The target is a response regulator from Noviherbaspirillum, and the sequence used here may be just one domain of the protein. The site combines a helical surface with neighboring loops, offering a mixture of hydrophobic and charged side chains to a 65-residue minibinder that meets it with two helices.

Target sequence: MATHDAPGVQAHRLLLVDDDPDLLEITFELLSAYGFDVTAASSAEAALAILQDRNDFEILLSDVVMPGMSGLQLAYKARELHPQLKIILVSGYPNPAIESGHGYLGDFEFLEKPYRVDDILRLADEG

Starting binder sequence: SRLFRMAIRTLELMPRIAERSARRRRKSGGSGDEKEELEQDEQDFMTLLIMYREFLERIRREARQ

The predicted pose of the binder on its target:
Amino acid sequence: MATHDAPGVQAHRLLLVDDDPDLLEITFELLSAYGFDVTAASSAEAALAILQDRNDFEILLSDVVMPGMSGLQLAYKARELHPQLKIILVSGYPNPAIESGHGYLGDFEFLEKPYRVDDILRLADEG
Amino acid sequence: SRLFRMAIRTLELMPRIAERSARRRRKSGGSGDEKEELEQDEQDFMTLLIMYREFLERIRREARQ
């Protein structure tokens, strides 16, 4: 099908990871309304399974603190699978000591809560 | 409309988040992460409010174009 009136493609494919189902749902809706192409995962394990199946994401946006696999552990695994993925970790506290055993955050982007959608867009465009 | 539904959904979360924070406080400290979790619930709520406000501002900007 020809789409002669298609606007410029500006939708960022974003994998959103949060273990709180209410926050996940609302954040999904807000980011989608802002124009992101959002896929939601309710755990780091679910997000990793998605990343093993798809390689078309531009942004991984994940909480750091989650039950089971942490967002930092997810970020290291996601980097191995997708070297060009923009990985943004979100925390309510600027506490680097949350990273157990690894010393520091590495090459991942970090946002303090409360964060703004413009922060996500800015970080996505850095590359 | 989607904007109205998002506002209602956000407002519906506010009491739950506040109640969870108050409940954790009454449990006399709990784990060492309880203080951080209370602040995180408040920060999560603020994030949603900021996203919603900025979305509204974007709509207003686009409408004036």

On the target, one helix runs from acidic Asp22 through Leu23, Ile26 and Leu30 to Tyr34, with Glu25 and Glu29 alongside. Nearby loops supply Asp20, Gly92, Tyr93 and the stretch from Lys113 to Arg116, which leads into helical Val117 and Asp118. All structures and outcomes described here come from computational prediction, and none has been measured. Each mutant is made from, and compared with, the working design, meaning the best one so far.

The first mutant changes Glu54 to Gln in the binder's second helix. The glutamate forms a salt bridge with the target's Arg116 but also lies near Asp118, which shares its negative charge. Predicted binding is greatly improved. The binder shifts on the target, and Gln54 rests against Leu30 and Arg116 while hydrogen bonding to the backbone of Val117. The binder's Met6 and Phe55 also gain contact with the target's Ile26. A neutral amide probably suits this spot because it keeps the reach of glutamate and can donate a hydrogen bond, without repelling Asp118. A salt bridge can be worth giving up when its surroundings are unfriendly to the charge. This mutant becomes the working design.

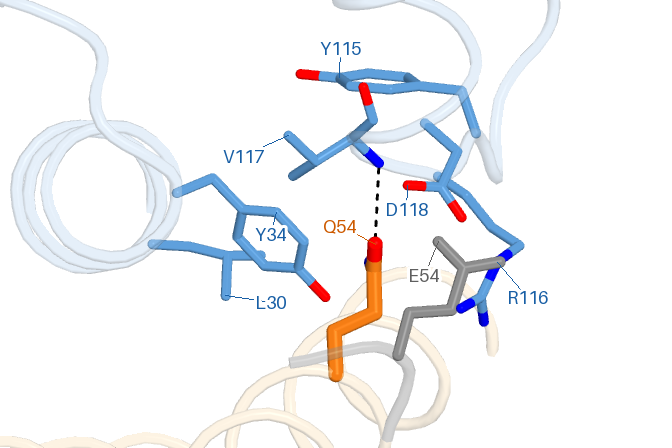
Glu54 to Gln near the target's Leu30, Arg116, Val117 and Asp118, with the old side chain gray, the new one orange and target residues blue. Throughout, dashed lines are the polar contacts of just the one model drawn; the text follows the consensus of the predictions, so the two can differ.

Next door in the binder, Phe55 is changed to Met. The phenylalanine ring lies across the target's Ile26, Glu29 and Leu30. The mutant is a poorer predicted binder. Methionine still reaches Ile26 and Leu30 but loses Glu29, which suggests that a slim, flexible chain covers this surface less well than a broad ring. Phe55 stays.

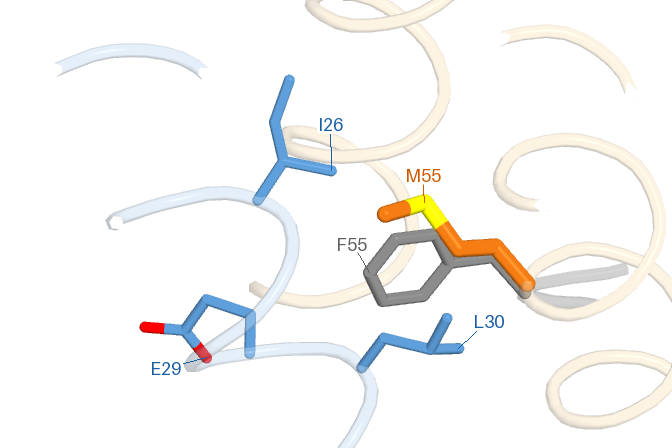
Phe55 to Met, with the target's Ile26, Glu29 and Leu30.

Two substitutions in the second helix come together, Gln40 to His and Met51 to His. Gln40 has no consistent partner on the target, whereas Met51 sits against the target's Ile26 and Leu30. The pair is computed to be highly unfavorable, and the binder can no longer be placed reliably. With no trustworthy contacts to inspect, this mutant alone cannot tell us which histidine is responsible. Neither is kept.

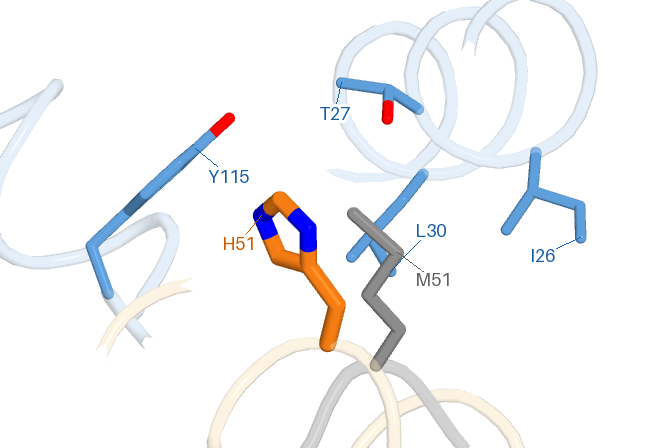
Met51 to His, with the target's Ile26, Thr27, Leu30 and Tyr115.

In the binder's first helix, Met6 is changed to Arg. The methionine touches the target's Glu25, Ile26 and Glu29. Predicted binding is sharply reduced. Arg6 does form a salt bridge with Glu29, but the binder moves, leaving this side chain by Ser32 and Ala33 and away from Ile26. The binder's Arg2 and Arg9 lose their salt bridges to the target's Glu29 and Asp22, respectively. The new charge pair seems to come at the expense of a better overall arrangement, and Met6 is retained.

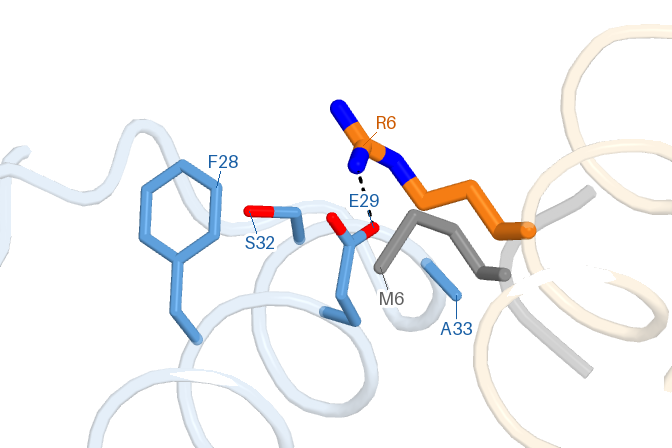
Met6 to Arg, with the target's Phe28, Glu29, Ser32 and Ala33.

Farther along that helix comes Arg16 to Tyr, at a position that only grazes the target's Asp22. This mutant is a much poorer predicted binder, with no dependable placement on the target. So light a contact does not explain the loss. One possibility is that a positive charge helps near the target's acidic Asp20 and Asp22 even without a close pairing. Arg16 remains.

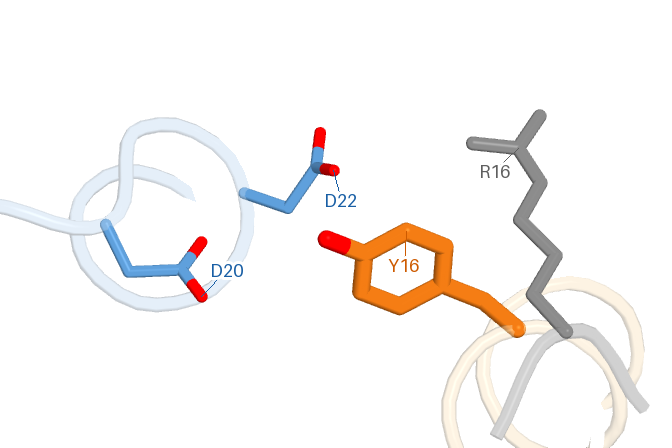
Arg16 to Tyr, with the target's Asp20 and Asp22.

The following mutant changes Leu13 to Arg, one turn back in the same helix. The leucine leans on the target's Asp22 and Ile26. The substitution is computed to be strongly unfavorable and leaves the binder's position uncertain. Although acidic partners are nearby, a compact hydrophobic side chain is probably a better neighbor for Ile26 than a long, charged one. The working design keeps its leucine.

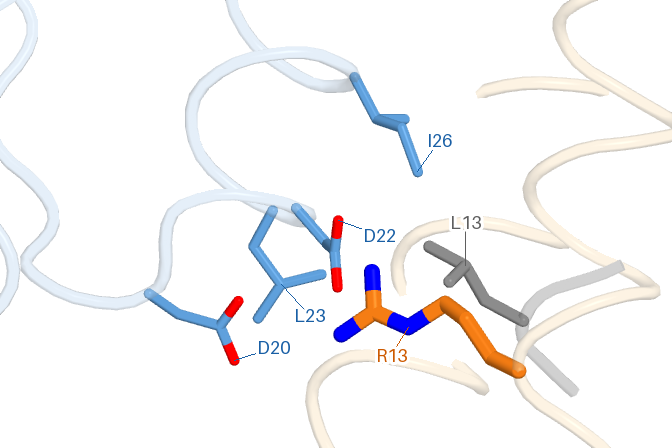
Leu13 to Arg, with the target's Asp20, Asp22, Leu23 and Ile26.

Back in the second helix, Gln43 is changed to Arg. The glutamine hydrogen bonds to the backbone of the target's Gly92 and also touches Lys113. Predicted binding is essentially unchanged. Arginine lies against Gly92 and Tyr93, giving up the hydrogen bond and the Lys113 contact, while the binder's Gln40 also comes to touch Tyr93. The gains and losses appear to cancel, and the substitution is not adopted.

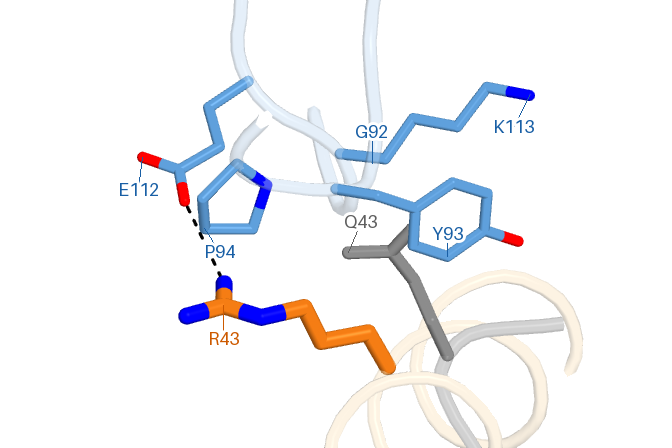
Gln43 to Arg, with the target's Gly92, Tyr93 and Lys113.

Position 51 of the binder is now changed on its own, from Met51 to Arg. As before, the methionine rests on the target's Ile26 and Leu30. Predicted binding is heavily reduced, and no reliable complex emerges. Arginine is longer than methionine, and its charged tip is costly to remove from water, so it probably fits badly against these hydrophobic residues. Met51 is left in place.

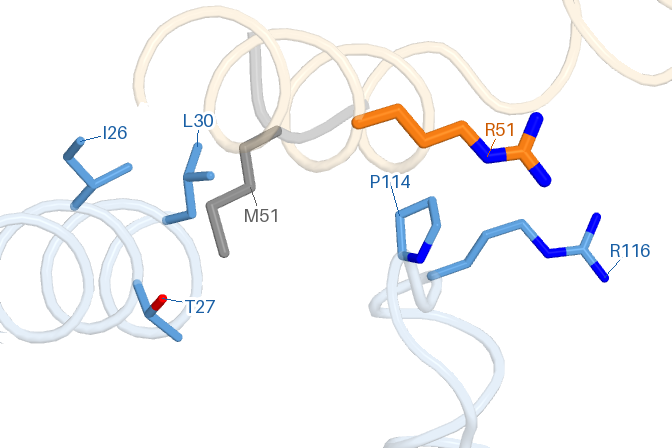
Met51 to Arg, with the target's Ile26, Thr27, Leu30, Pro114 and Arg116.

A turn away in the binder, Leu48 is changed to Ile. The leucine contacts the target's Leu23. The result is a far poorer predicted binder whose position cannot be settled. The two side chains have the same atoms and similar hydrophobicity, so shape is the likely cause. Isoleucine branches right beside the backbone, which changes how it packs and makes it less comfortable in a helix. It is not carried forward.

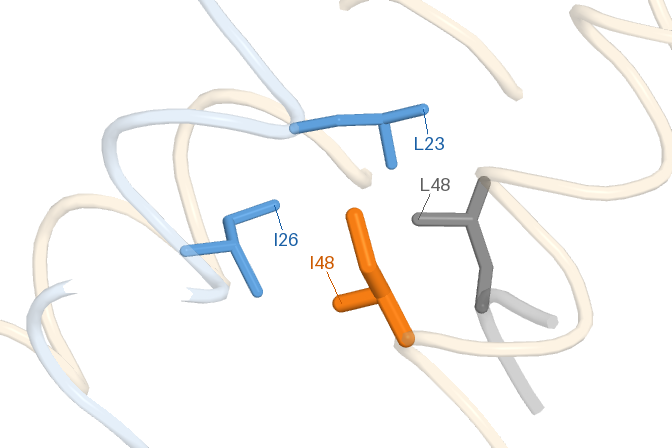
Leu48 to Ile, with the target's Leu23 and Ile26.

Another mutant at that position changes Leu48 to Glu, again replacing the side chain that meets the target's Leu23. It is computed to be very unfavorable, and here too the binder has no clear placement. A carboxylate would be a poor partner for Leu23, especially so near the target's acidic residues. Taken with the isoleucine result, this suggests that the position depends on both shape and hydrophobicity. Leu48 stays.

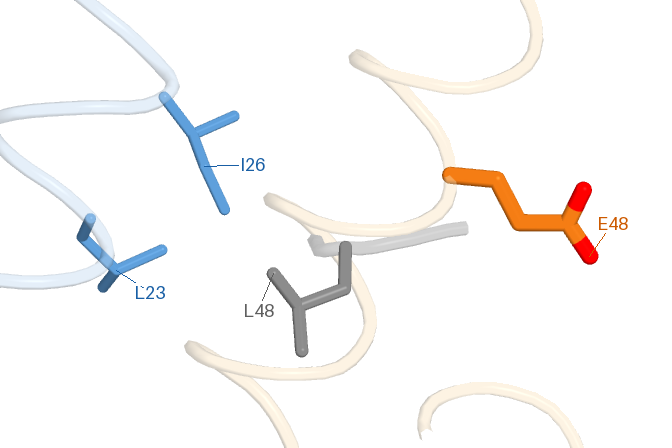
Leu48 to Glu, with the target's Leu23 and Ile26.

The next substitution is Pro15 to Gln, within the binder's first helix, where the proline makes no regular contact with the target. Predicted binding is improved. Glutamine makes no regular contact either, so the explanation may lie within the binder. Proline lacks the backbone NH needed for a helical hydrogen bond and tends to kink a helix, and replacing it could steady the helix that presents Met6, Arg9 and Leu13. Gln15 joins Gln54 in the working design.

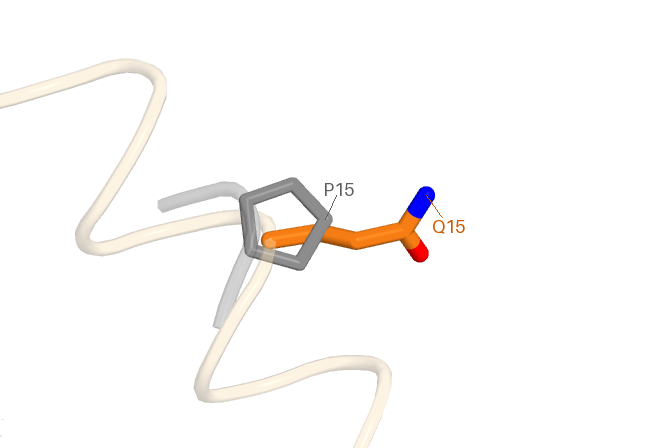
Pro15 to Gln, with no target residue close enough to be drawn.

Met51 to His is now paired with Arg58 to Lys, both in the second helix. In the working design, Met51 touches the target's Ile26, Thr27 and Leu30, while Arg58 lies against Tyr34 and hydrogen bonds to the backbone of Ala33. The double mutant is a better predicted binder. His51 keeps the methionine's partners, reaches Tyr115 as well, and hydrogen bonds to Thr27. Lys58 stays against Tyr34 but loses the backbone hydrogen bond. Elsewhere, the binder's Thr10 meets the target's Ile26 and its Met46 meets Pro114, although its Asp44 comes near the like-charged Asp20.

A compact, usually neutral histidine ring can both pack and hydrogen bond, which may explain why it fits where arginine does not. Still, neither substitution is tested alone, so the gain belongs to the pair, and both enter the working design. Since His51 is acceptable here, suspicion for the earlier double-histidine result falls on His40, though the background also differs.

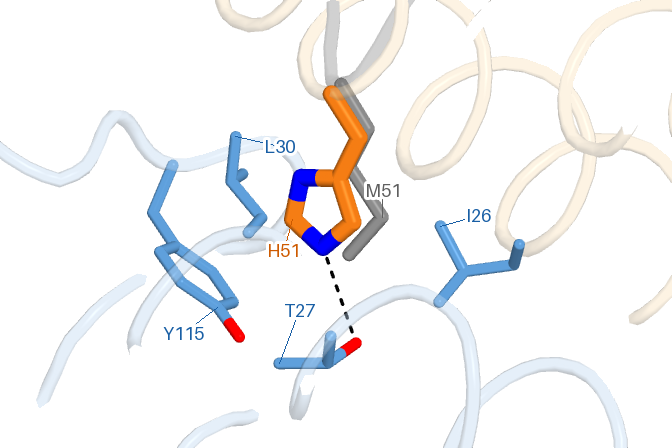
Met51 to His, with the target's Ile26, Thr27, Leu30 and Tyr115.

Leu13 to Arg is tried again in this updated binder, where the leucine still touches the target's Asp22 and Ile26. Predicted binding is greatly reduced. This time the contacts can be read: Arg13 keeps both neighbors and adds a salt bridge to the target's Asp20, but the binder's Arg9 loses contact with Ile26. The salt bridge apparently cannot make up for poorer hydrophobic packing around Ile26. Leu13 is retained.

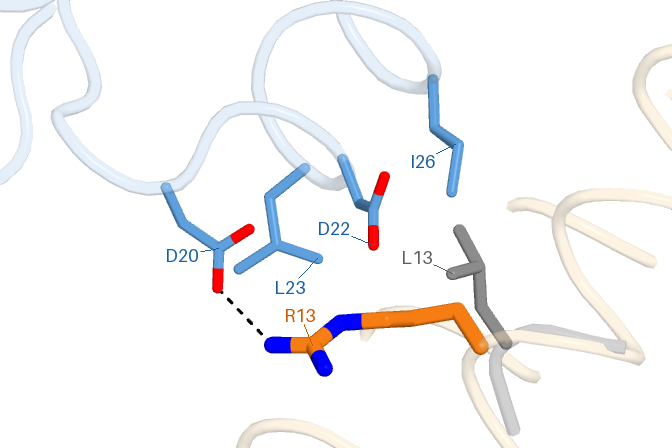
Leu13 to Arg, with the target's Asp20, Asp22, Leu23 and Ile26.

In the second helix, Glu39 is changed to Thr. The glutamate has no lasting contact with the target. This mutant is a much poorer predicted binder. Threonine does not engage the target either, yet the binder's Arg9, Thr10 and Leu13 all lose the target's Ile26. New contacts from the binder's Asp44 and Thr47 do not compensate. Threonine is a weaker helix former than glutamate and might disturb how the helices sit together, but the local contacts give no direct explanation. Glu39 stays.

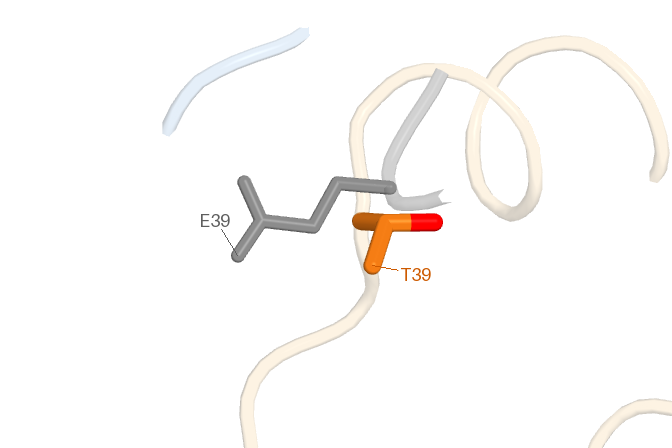
Glu39 to Thr, with no target residue near enough to be shown.

Gln40 to His and Gln43 to Arg are then combined in the same helix. Gln40 has no stable target partner, and Gln43 rests on the target's Gly92. The combination is computed to be strongly unfavorable. His40 just brushes Tyr93, and Arg43 stays on Gly92. Farther away, the binder's Arg9 and Phe55 lose the target's Ile26, and His51 no longer packs against Thr27. Changes at the edge seem to loosen the center of the interface, and the pair is dropped.

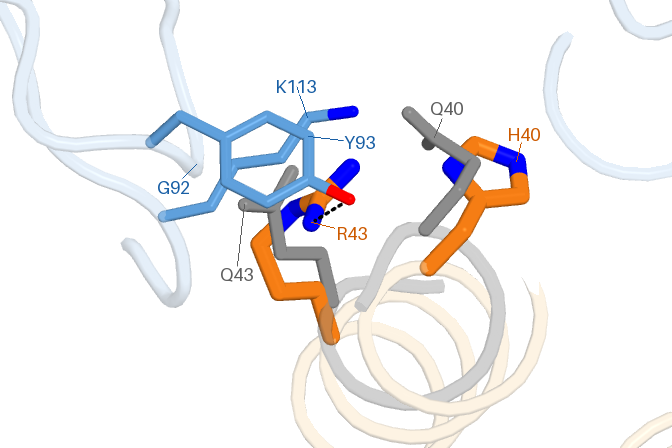
Gln43 to Arg and Gln40 to His, with the target's Gly92, Tyr93 and Lys113.

Gln43 to Arg is next made alone, replacing the binder's glutamine that touches the target's Gly92. Predicted binding is reduced, though less than with the pair. Arginine contacts Gly92 and adds Tyr93, so the contacts do not account for the decline. A substitution that was neutral in an earlier background can be costly in a later one. The comparison also indicates that His40 contributes to the pair's larger loss. Gln43 remains.

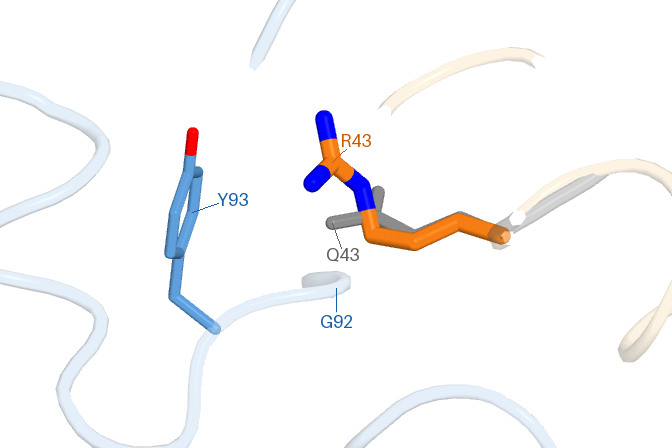
Gln43 to Arg, with the target's Gly92 and Tyr93.

Another mutant alters both binder helices, with Leu13 to Arg and Leu48 to Ala. Leu13 touches the target's Asp22 and Ile26, and Leu48 touches Leu23 and Ile26. Predicted binding is sharply reduced. The binder shifts, neither new side chain holds a target contact, and the binder's Arg9 and Thr10 come away from Ile26. Alanine is probably too short to stand in for leucine, but Arg13 alone already causes a large loss, so the share due to Ala48 is unknown. Both leucines are kept.

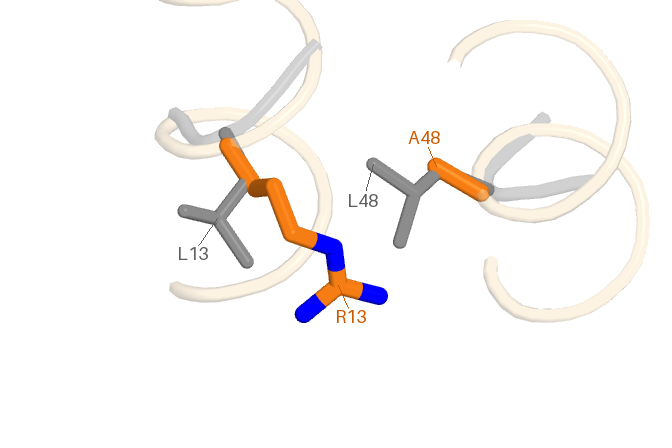
Leu13 to Arg and Leu48 to Ala, with no target residue close enough to be drawn.

In the first helix, Ile17 is changed to Ser. The isoleucine has no persistent contact with the target. The substitution is computed to be highly unfavorable, and the binder cannot be positioned with confidence. Target contacts offer no explanation. Isoleucine may help hold the binder's own helices together, a job that small, polar serine would do poorly. Ile17 stays.

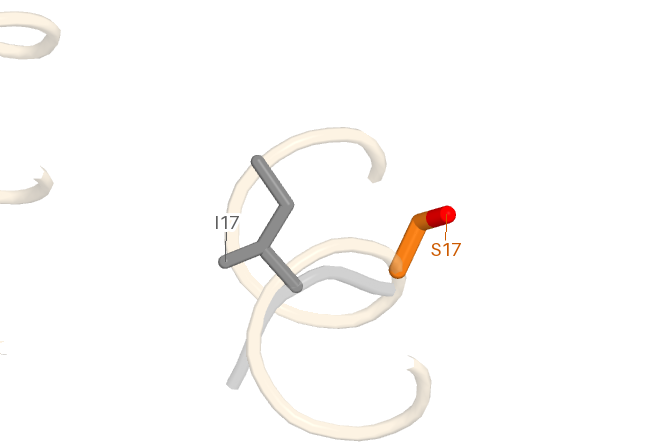
Ile17 to Ser, with no target residue near enough to be shown.

The best design overall carries Pro15 to Gln, Met51 to His, Glu54 to Gln and Arg58 to Lys. It is a far better predicted binder than the starting sequence, and its interface is modelled with confidence.

Final binder sequence: SRLFRMAIRTLELMQRIAERSARRRRKSGGSGDEKEELEQDEQDFMTLLIHYRQFLEKIRREARQ

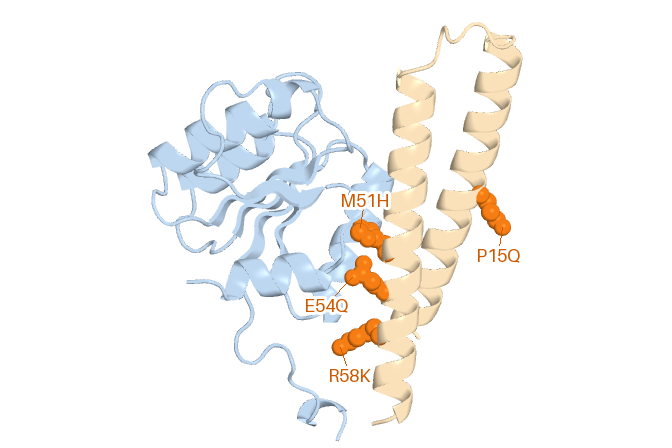
The whole final complex, with the target pale blue, the binder pale orange and the side chains that differ from the start as orange spheres.

The predictions favor a binder that closely covers the target's Leu23, Ile26 and Leu30. On the binder, that means methionine at 6, leucine at 13 and 48, and an aromatic ring at 55. Position 51 accepts methionine or a histidine that hydrogen bonds to the target's Thr27, the latter favored together with Lys58 against the target's Tyr34. At 54, the clearest preference is for a neutral amide that can bond to the target's Val117 backbone without placing a negative charge by Asp118. Charge pairs sit around the rim, where the binder's Arg2 meets Glu29, Arg9 meets Asp22 and Glu25, and Glu57 meets Arg116.

The predictions disfavor arginine at binder positions 6, 13 and 51, even where it gains a salt bridge, and isoleucine or glutamate at 48. Histidine at 40 looks costly, and arginine at 43 brings no benefit. Positions with little or no target contact also deserve care: the favored binder has glutamine in place of proline at 15 and keeps Arg16, Ile17 and Glu39.